# Editing a nanobody against an ORF6N domain-containing protein

The starting design was a 115-residue nanobody modelled against an ORF6N domain-containing protein from Enterobacterales.

Target sequence, possibly a single domain: MPVLEWLGVRVVTTETLARGYGTETIRIRQNHHENKVRFVEGKHFFKVIGDELKNLRVALNYSQNPVSPKARSLILWTERGAARHAKMLETDQ

Starting design: QVQLQESGGGLVQPGGSLRLSCAASGSLASILYVGWYRQPPGKQREWVATIYSEERKGYADSVKGRFAISRDNAKNTVYLQMNDLKPEDTAVYYCNARKGDDESWGQGTQVTVSS

Modelled complex:
Amino acid sequence: MPVLEWLGVRVVTTETLARGYGTETIRIRQNHHENKVRFVEGKHFFKVIGDELKNLRVALNYSQNPVSPKARSLILWTERGAARHAKMLETDQ
Amino acid sequence: QVQLQESGGGLVQPGGSLRLSCAASGSLASILYVGWYRQPPGKQREWVATIYSEERKGYADSVKGRFAISRDNAKNTVYLQMNDLKPEDTAVYYCNARKGDDESWGQGTQVTVSS
């Protein structure tokens, strides 16, 4: 998995997480949406918007993690958030 | 909505230090992210640093190792310690507080590093 650092923490994009778990990004987004109370911002993910996203987009392009230029926000998953997704997706089998 | 007021700006020689303060009118404990931004003369505003917690903070490459952000929820204040200041650091510095999509900006404090 490509690995990013944000606010001193290793993070991955939704696309990278989906690829790592062999699923689609829509499944990750649906899992987050359907289980909002299980995912705590700052612990399981960070939401990056505005000028922070503009700065981060440049670094993401250099690291081959491009984000759509139309995106107004980006979710970055921490190790805890990624693990929580994996556990929930495992039990959906 | 939180109101923010920056202070601590001023005129300083290259190599000097300043500490900026961002005082909040509401509780900072309920705010997820607090950041510092700067607008150099005639240029677009640029990100400087963001803090979620003392273990989770980030810096722009141009200030990494020279600037340190910290947060004191008991005093409702976020600080930016700026060391080894350079003429390129001259700008109006703005504080920004954010929870989800709700965002507040201060009015800015001028930092001038004379060469």

Residues are numbered sequentially along each chain, not by an antibody scheme. All structures were computed, and each outcome came from comparing predicted interfaces rather than from measurement.

The binder used all three variable loops, or CDRs. In CDR1, Leu32 and Tyr33 lay against target Glu41, with Tyr33 also reaching Leu7, Phe46 and Lys47. CDR2 ran beside the target loop spanning Leu7 to Val9. In CDR3, Arg98 and Asp101 formed salt bridges with target Glu52 and Lys47, respectively. Framework residues Tyr37, Arg45 and Trp47 met the target's helical stretch around Asp51.

## Mutant 1: Ser53Asp

Binder Ser53, in CDR2, had no lasting contact with the target. Per the model, Ser53Asp probably enhanced recognition of the target, and this mutant became the running best.

The aspartate made no lasting contact either, but binder Trp47 now packed against target Asp51, and binder Arg56 hydrogen-bonded to the backbone of target Gly42. The benefit may have come indirectly, through how the loop settled.

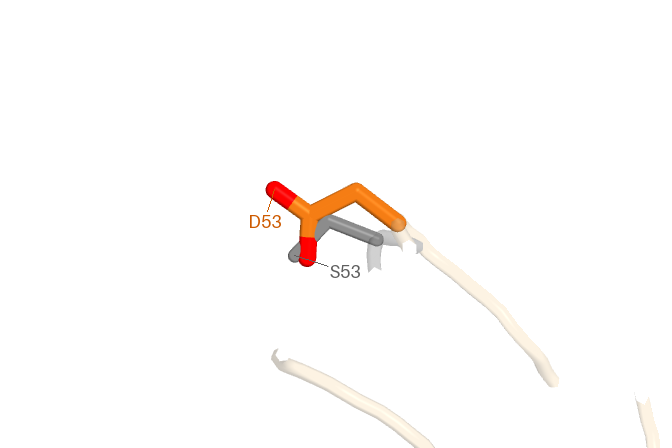
Ser53Asp, with the old side chain gray and the new orange; target residues, blue in close-ups, are too distant to appear here. Throughout, dashed lines are the polar contacts of just the one model drawn; the description keeps to bonds found in a majority of the models.

## Mutant 2: Arg98Ile

In CDR3, binder Arg98 paired with target Glu52, rested on Ile49 and hydrogen-bonded to the Lys47 backbone. Arg98Ile, compared with the running best, was predicted to reduce affinity sharply and was dropped.

The mutant could not be placed reliably on the target. Isoleucine offers neither a charge nor a side-chain hydrogen bond donor, which probably explained the loss.

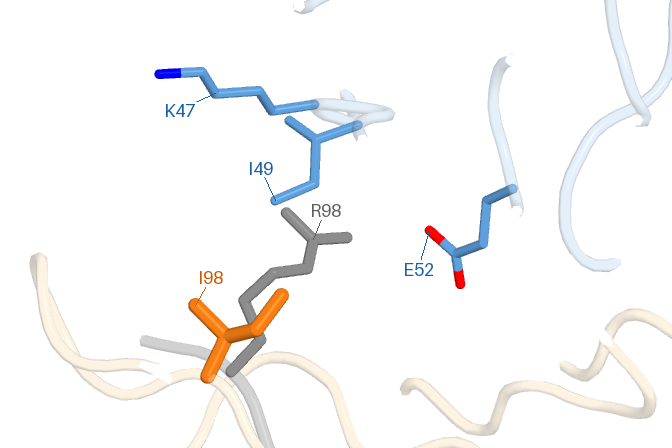
Arg98Ile laid onto the earlier design's pose, with target Lys47, Ile49 and Glu52.

## Mutant 3: Thr50Ser and Glu55Phe

Both edits fell in CDR2, where Thr50 packed against target Leu7 and Glu52 and hydrogen-bonded to the latter, while binder Glu55 only grazed Leu7. The likely effect of the pair was much weaker predicted binding, so neither was kept.

No dependable binding arrangement emerged. Losing threonine's methyl group or adding a bulky ring could each have been responsible.

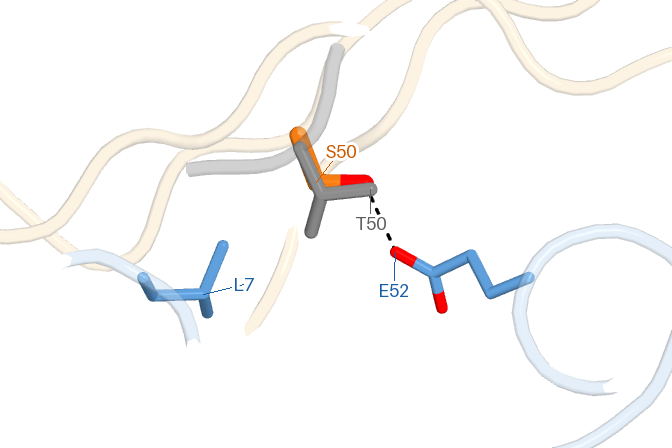
Thr50Ser beside target Leu7 and Glu52.

## Mutant 4: Val34Leu and Asp101Tyr

Binder Val34, in CDR1, made no consistent target contact, while Asp101, in CDR3, formed a salt bridge with target Lys47. In a word, the prediction for this pair was better, and both edits joined the running best.

Leu34 likewise stayed off the target, whereas Tyr101 packed against target Lys47, Ile49 and Ser73. A broad ring may have been worth more than the salt bridge, although the two edits' contributions could not be separated.

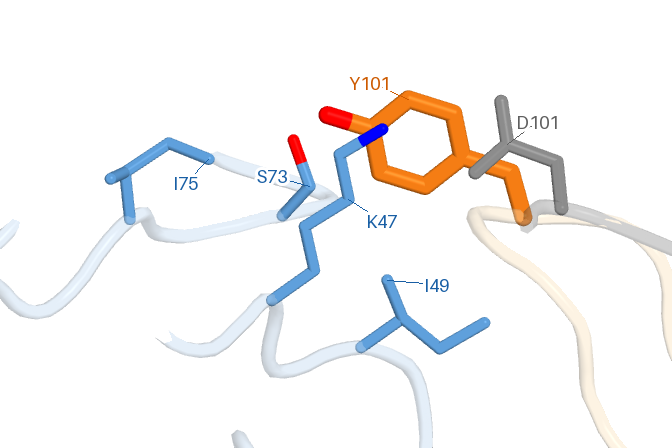
Asp101Tyr among target Lys47, Ile49, Ser73 and Ile75.

## Mutant 5: Tyr33Lys and Tyr101Asn

Binder Tyr33 packed against target Leu7, Glu41 and Phe46 and hydrogen-bonded to Glu41 and the Lys47 backbone. Binder Tyr101 covered target Lys47, Ile49 and Ser73. Once both edits were introduced, the modelled interaction weakened greatly, and the running best stood.

Lys33 kept the backbone bond and paired with target Glu52, which lost its salt bridge to binder Arg98. Asn101 merely brushed Lys47, and binder Glu103 left target Ile49. Binder Tyr52 picked up packing on target Leu7 and Phe46, apparently too little to replace the missing rings.

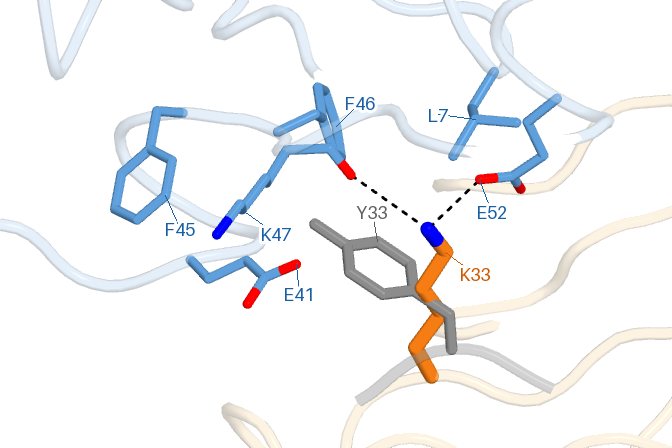
Tyr33Lys with target Leu7, Glu41, Phe46, Lys47 and Glu52.

## Mutant 6: Tyr52Leu

In CDR2, binder Tyr52 lay on target Gly42 and hydrogen-bonded to the Glu41 backbone. The binder with Tyr52Leu was a stronger predicted hit than the running best and replaced it.

Leu52 only skimmed target Leu7, Gly42 and Phe46. Elsewhere, binder Leu32 reached Gly42, binder Gln44 hydrogen-bonded to target Lys54, and the binder's Gly100 backbone bonded to Glu41. Binder Thr50 and Arg56 stopped packing on target Glu52 and Phe46, respectively. The smaller side chain may have let the whole interface seat more favorably.

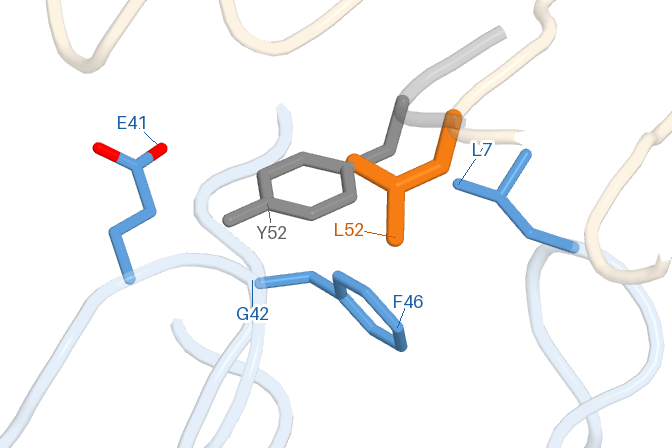
Tyr52Leu near target Leu7, Glu41, Gly42 and Phe46.

## Mutant 7: Tyr33Lys

This time Tyr33Lys came alone, replacing the CDR1 ring that lay against target Leu7, Glu41 and Phe46. Per the model, it probably impaired recognition severely, so tyrosine stayed.

The binder's position became uncertain. The edit was thus harmful even without Tyr101Asn, plausibly because a flexible, charged chain could not reproduce the ring's packing.

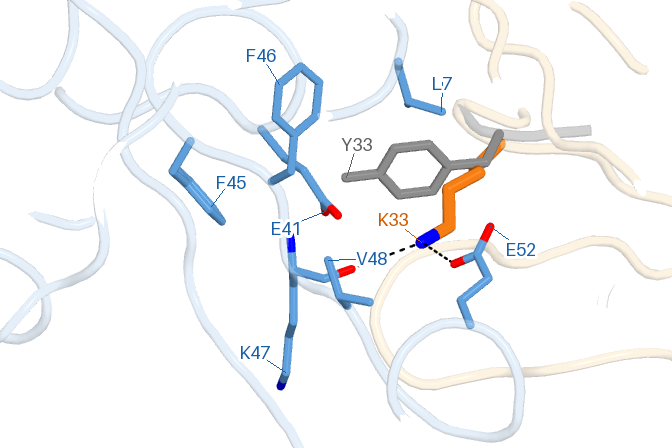
Tyr33Lys amid target Leu7, Glu41, Phe46, Lys47, Val48 and Glu52.

## Mutant 8: Arg56Asp

Binder Arg56, in CDR2, leaned on target Val9 and hydrogen-bonded to the Gly42 backbone. Compared with the running best, Arg56Asp was predicted to reduce affinity greatly and was set aside.

No trustworthy complex was obtained. Aspartate is short and cannot donate that bond, and its negative charge may also have suited the area near target Glu41 poorly.

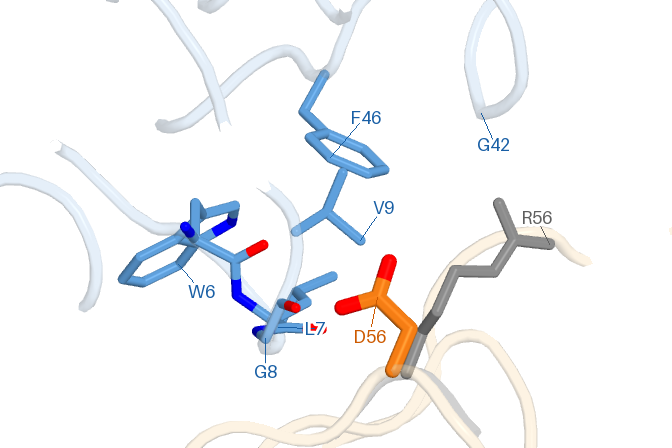
Arg56Asp laid onto the earlier design's pose, with target Trp6 through Val9, Gly42 and Phe46.

## Mutant 9: Arg56Pro

The same binder arginine, with its contacts to target Val9 and Gly42, was changed to proline. The likely effect was that modelled binding got much weaker, so Arg56 remained.

Pro56 packed against target Leu7, Val9 and Phe46, and binder Leu52 against Gly42. However, binder Tyr33 lost its packing on Leu7 and Phe46, and binder Gly100 its bond to target Glu41. Like aspartate, proline lacks arginine's long, hydrogen-donating side chain, and its local packing apparently came at the expense of other binder residues.

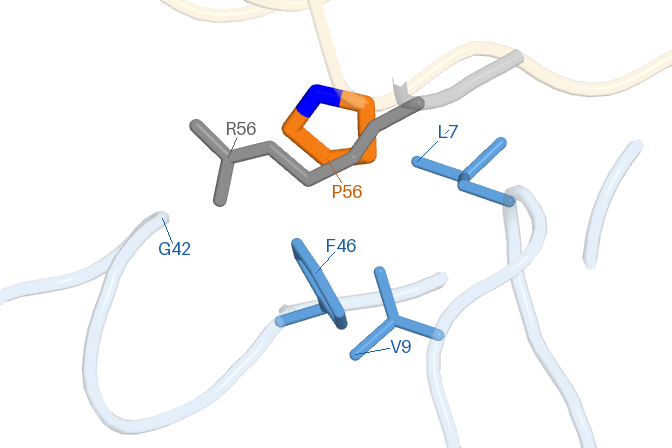
Arg56Pro with target Leu7, Val9, Gly42 and Phe46.

## Mutant 10: Arg98His and Tyr101Asp

In CDR3, Arg98 engaged target Lys47, Ile49 and Glu52, while binder Tyr101 had by now added a hydrogen bond with target Ser73 to its packing. The predicted verdict, in a word, was worse, and by a wide margin, so neither edit was retained.

The model found no convincing placement. Histidine is shorter than arginine and mostly uncharged, and returning to aspartate removed the ring at 101. Either could have contributed.

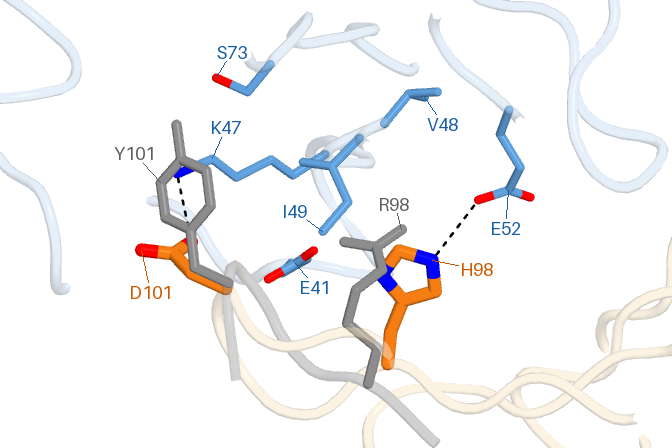
Arg98His and Tyr101Asp with target Glu41, Lys47, Ile49, Glu52 and Ser73.

## Mutant 11: Tyr33His

Histidine replaced binder Tyr33, which combined packing on target Leu7 and Phe46 with hydrogen bonds to Glu41 and Lys47. Once Tyr33His was introduced, the predicted interaction weakened sharply, and the edit was discarded.

The binding geometry was left unresolved. The smaller, more polar ring probably could not span the same partners.

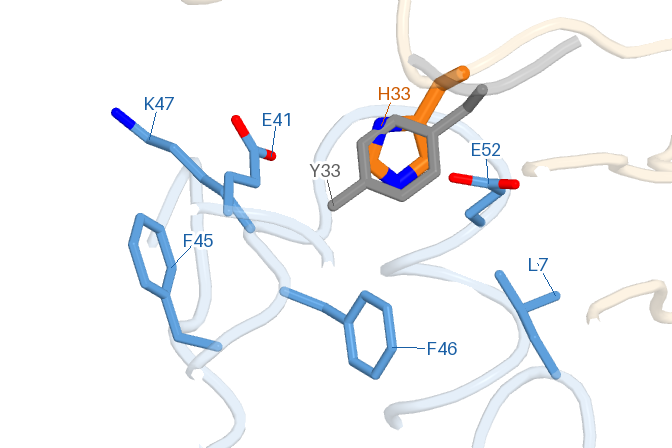
Tyr33His beside target Leu7, Glu41, Phe46 and Lys47.

## Mutant 12: Tyr33Trp

A larger ring went into the place binder Tyr33 held among target Leu7, Glu41 and Phe46. The binder with Tyr33Trp was a far weaker predicted hit than the running best, which was unchanged.

It could not be positioned with confidence. Aromatic character alone seemed insufficient, perhaps because the site required tyrosine's shape and hydroxyl together.

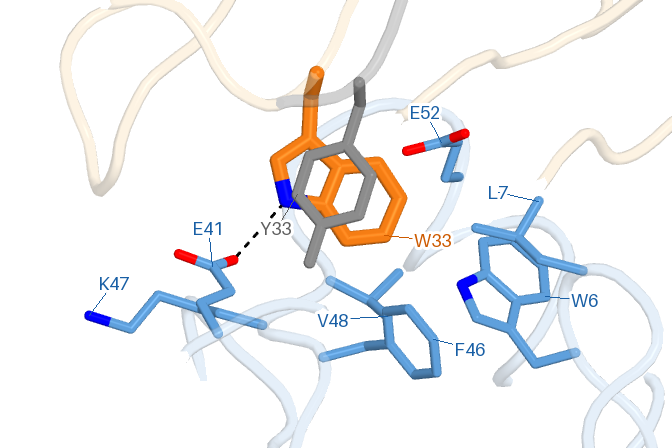
Tyr33Trp near target Trp6, Leu7, Glu41, Phe46 and Lys47.

## Mutant 13: Gly100Leu

Binder Gly100, in CDR3, hydrogen-bonded through its backbone to target Glu41. Per the model, Gly100Leu probably impaired recognition a great deal, and glycine was kept.

Leu100 lacked that bond and made only glancing contact with target Glu41, Lys47 and Ile49. Binder Leu52 gained packing on target Leu7 and Phe46, while binder Glu103 lost Ile49. Glycine allows backbone angles that other residues resist, which the bond may have required.

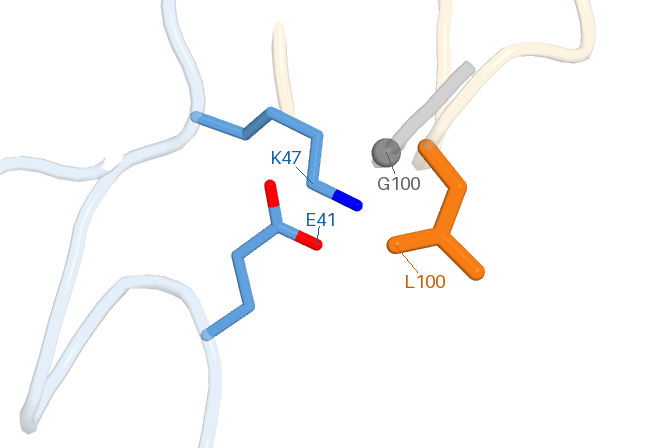
Gly100Leu beside target Glu41 and Lys47.

## Mutant 14: Tyr33Val and Lys57Glu

Binder Tyr33 lay against target Leu7, Glu41 and Phe46, and Lys57, in CDR2, shared a backbone-to-backbone hydrogen bond with Leu7. Together, the edits were predicted to reduce affinity steeply relative to the running best, and both were dropped.

No reliable structure of the complex resulted. Losing tyrosine would fit the other results at position 33, but the charge reversal at 57 could also have mattered.

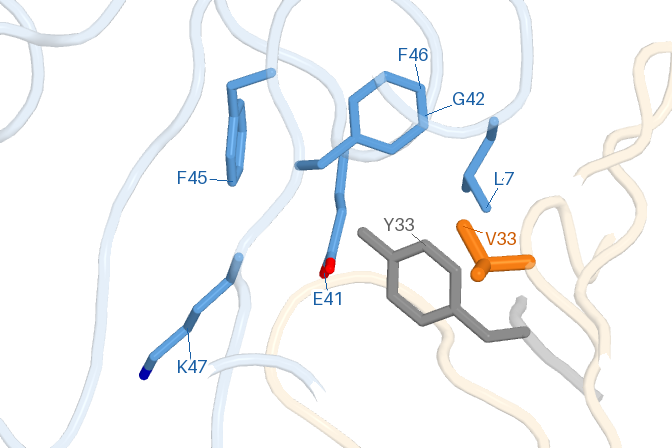
Tyr33Val with target Leu7, Glu41, Gly42, Phe46 and Lys47.

## Mutant 15: Thr50Asn

In CDR2, binder Thr50 touched target Leu7 and hydrogen-bonded to Glu52. The expected effect of Thr50Asn was much weaker binding, so threonine stayed.

Where this mutant sat was unclear. Threonine presents a methyl and a hydroxyl in a compact side chain, plausibly suiting adjacent nonpolar and acidic partners. Neither asparagine nor the earlier serine offers that combination.

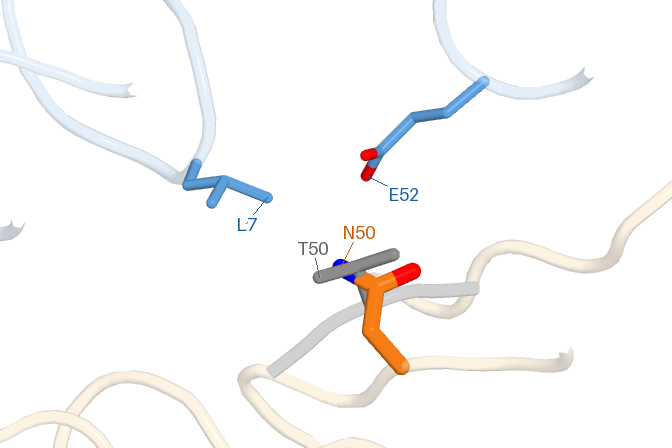
Thr50Asn with target Leu7 and Glu52.

## Mutant 16: Gly100Gln

Glutamine replaced binder Gly100, whose backbone bonded to target Glu41. Summed up in a word, the prediction was worse, and the edit was not kept.

The loss was less severe than with leucine. Gln100 only grazed target Glu41 and Lys47, and binder Gln44 lost its bond to target Lys54, though binder Leu52 gained packing on target Leu7 and Phe46. Polar and nonpolar replacements both lost the backbone bond, suggesting that glycine's small size or flexibility mattered.

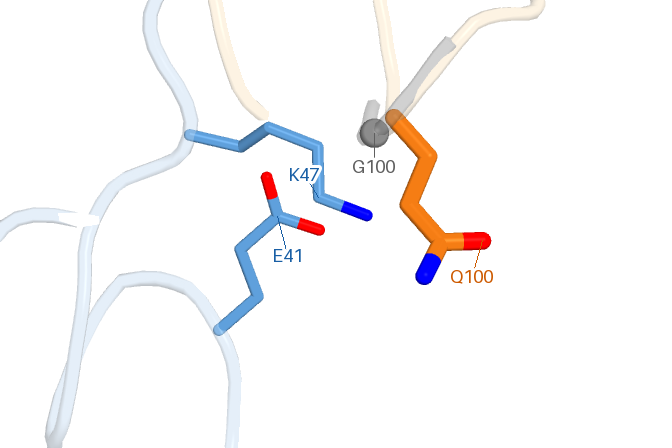
Gly100Gln beside target Glu41 and Lys47.

## What this target wants from a binder

The overall best was mutant 6, carrying Val34Leu, Tyr52Leu, Ser53Asp and Asp101Tyr. It ranked far above the start, with a confidently predicted interface.

Final design: QVQLQESGGGLVQPGGSLRLSCAASGSLASILYLGWYRQPPGKQREWVATILDEERKGYADSVKGRFAISRDNAKNTVYLQMNDLKPEDTAVYYCNARKGYDESWGQGTQVTVSS

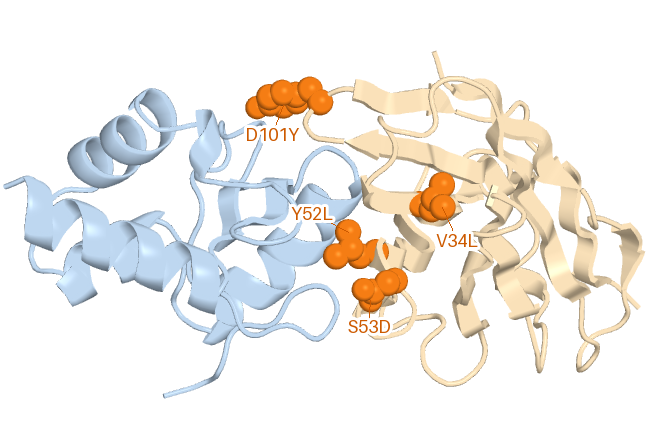
The final complex, with the target pale blue, the binder pale orange and side chains differing from the start as orange spheres.

The predictions favored binder side chains that combined packing with well-placed polar groups: tyrosine at 33 against target Leu7, Glu41 and Phe46; compact threonine at 50 between target Leu7 and Glu52; arginine at 56 reaching target Val9 and Gly42; and arginine at 98 spanning target Lys47, Ile49 and Glu52. Framework Tyr37, Gln44, Arg45 and Trp47 covered the target's helical stretch but were never varied.

They also favored glycine at binder position 100, leucine over tyrosine at 52, aspartate at 53, and tyrosine at 101 together with leucine at 34. They argued against replacing Tyr33, even with another ring, altering Thr50, removing Arg56 or Arg98, adding a side chain at 100, or gaining local packing at the cost of established contacts.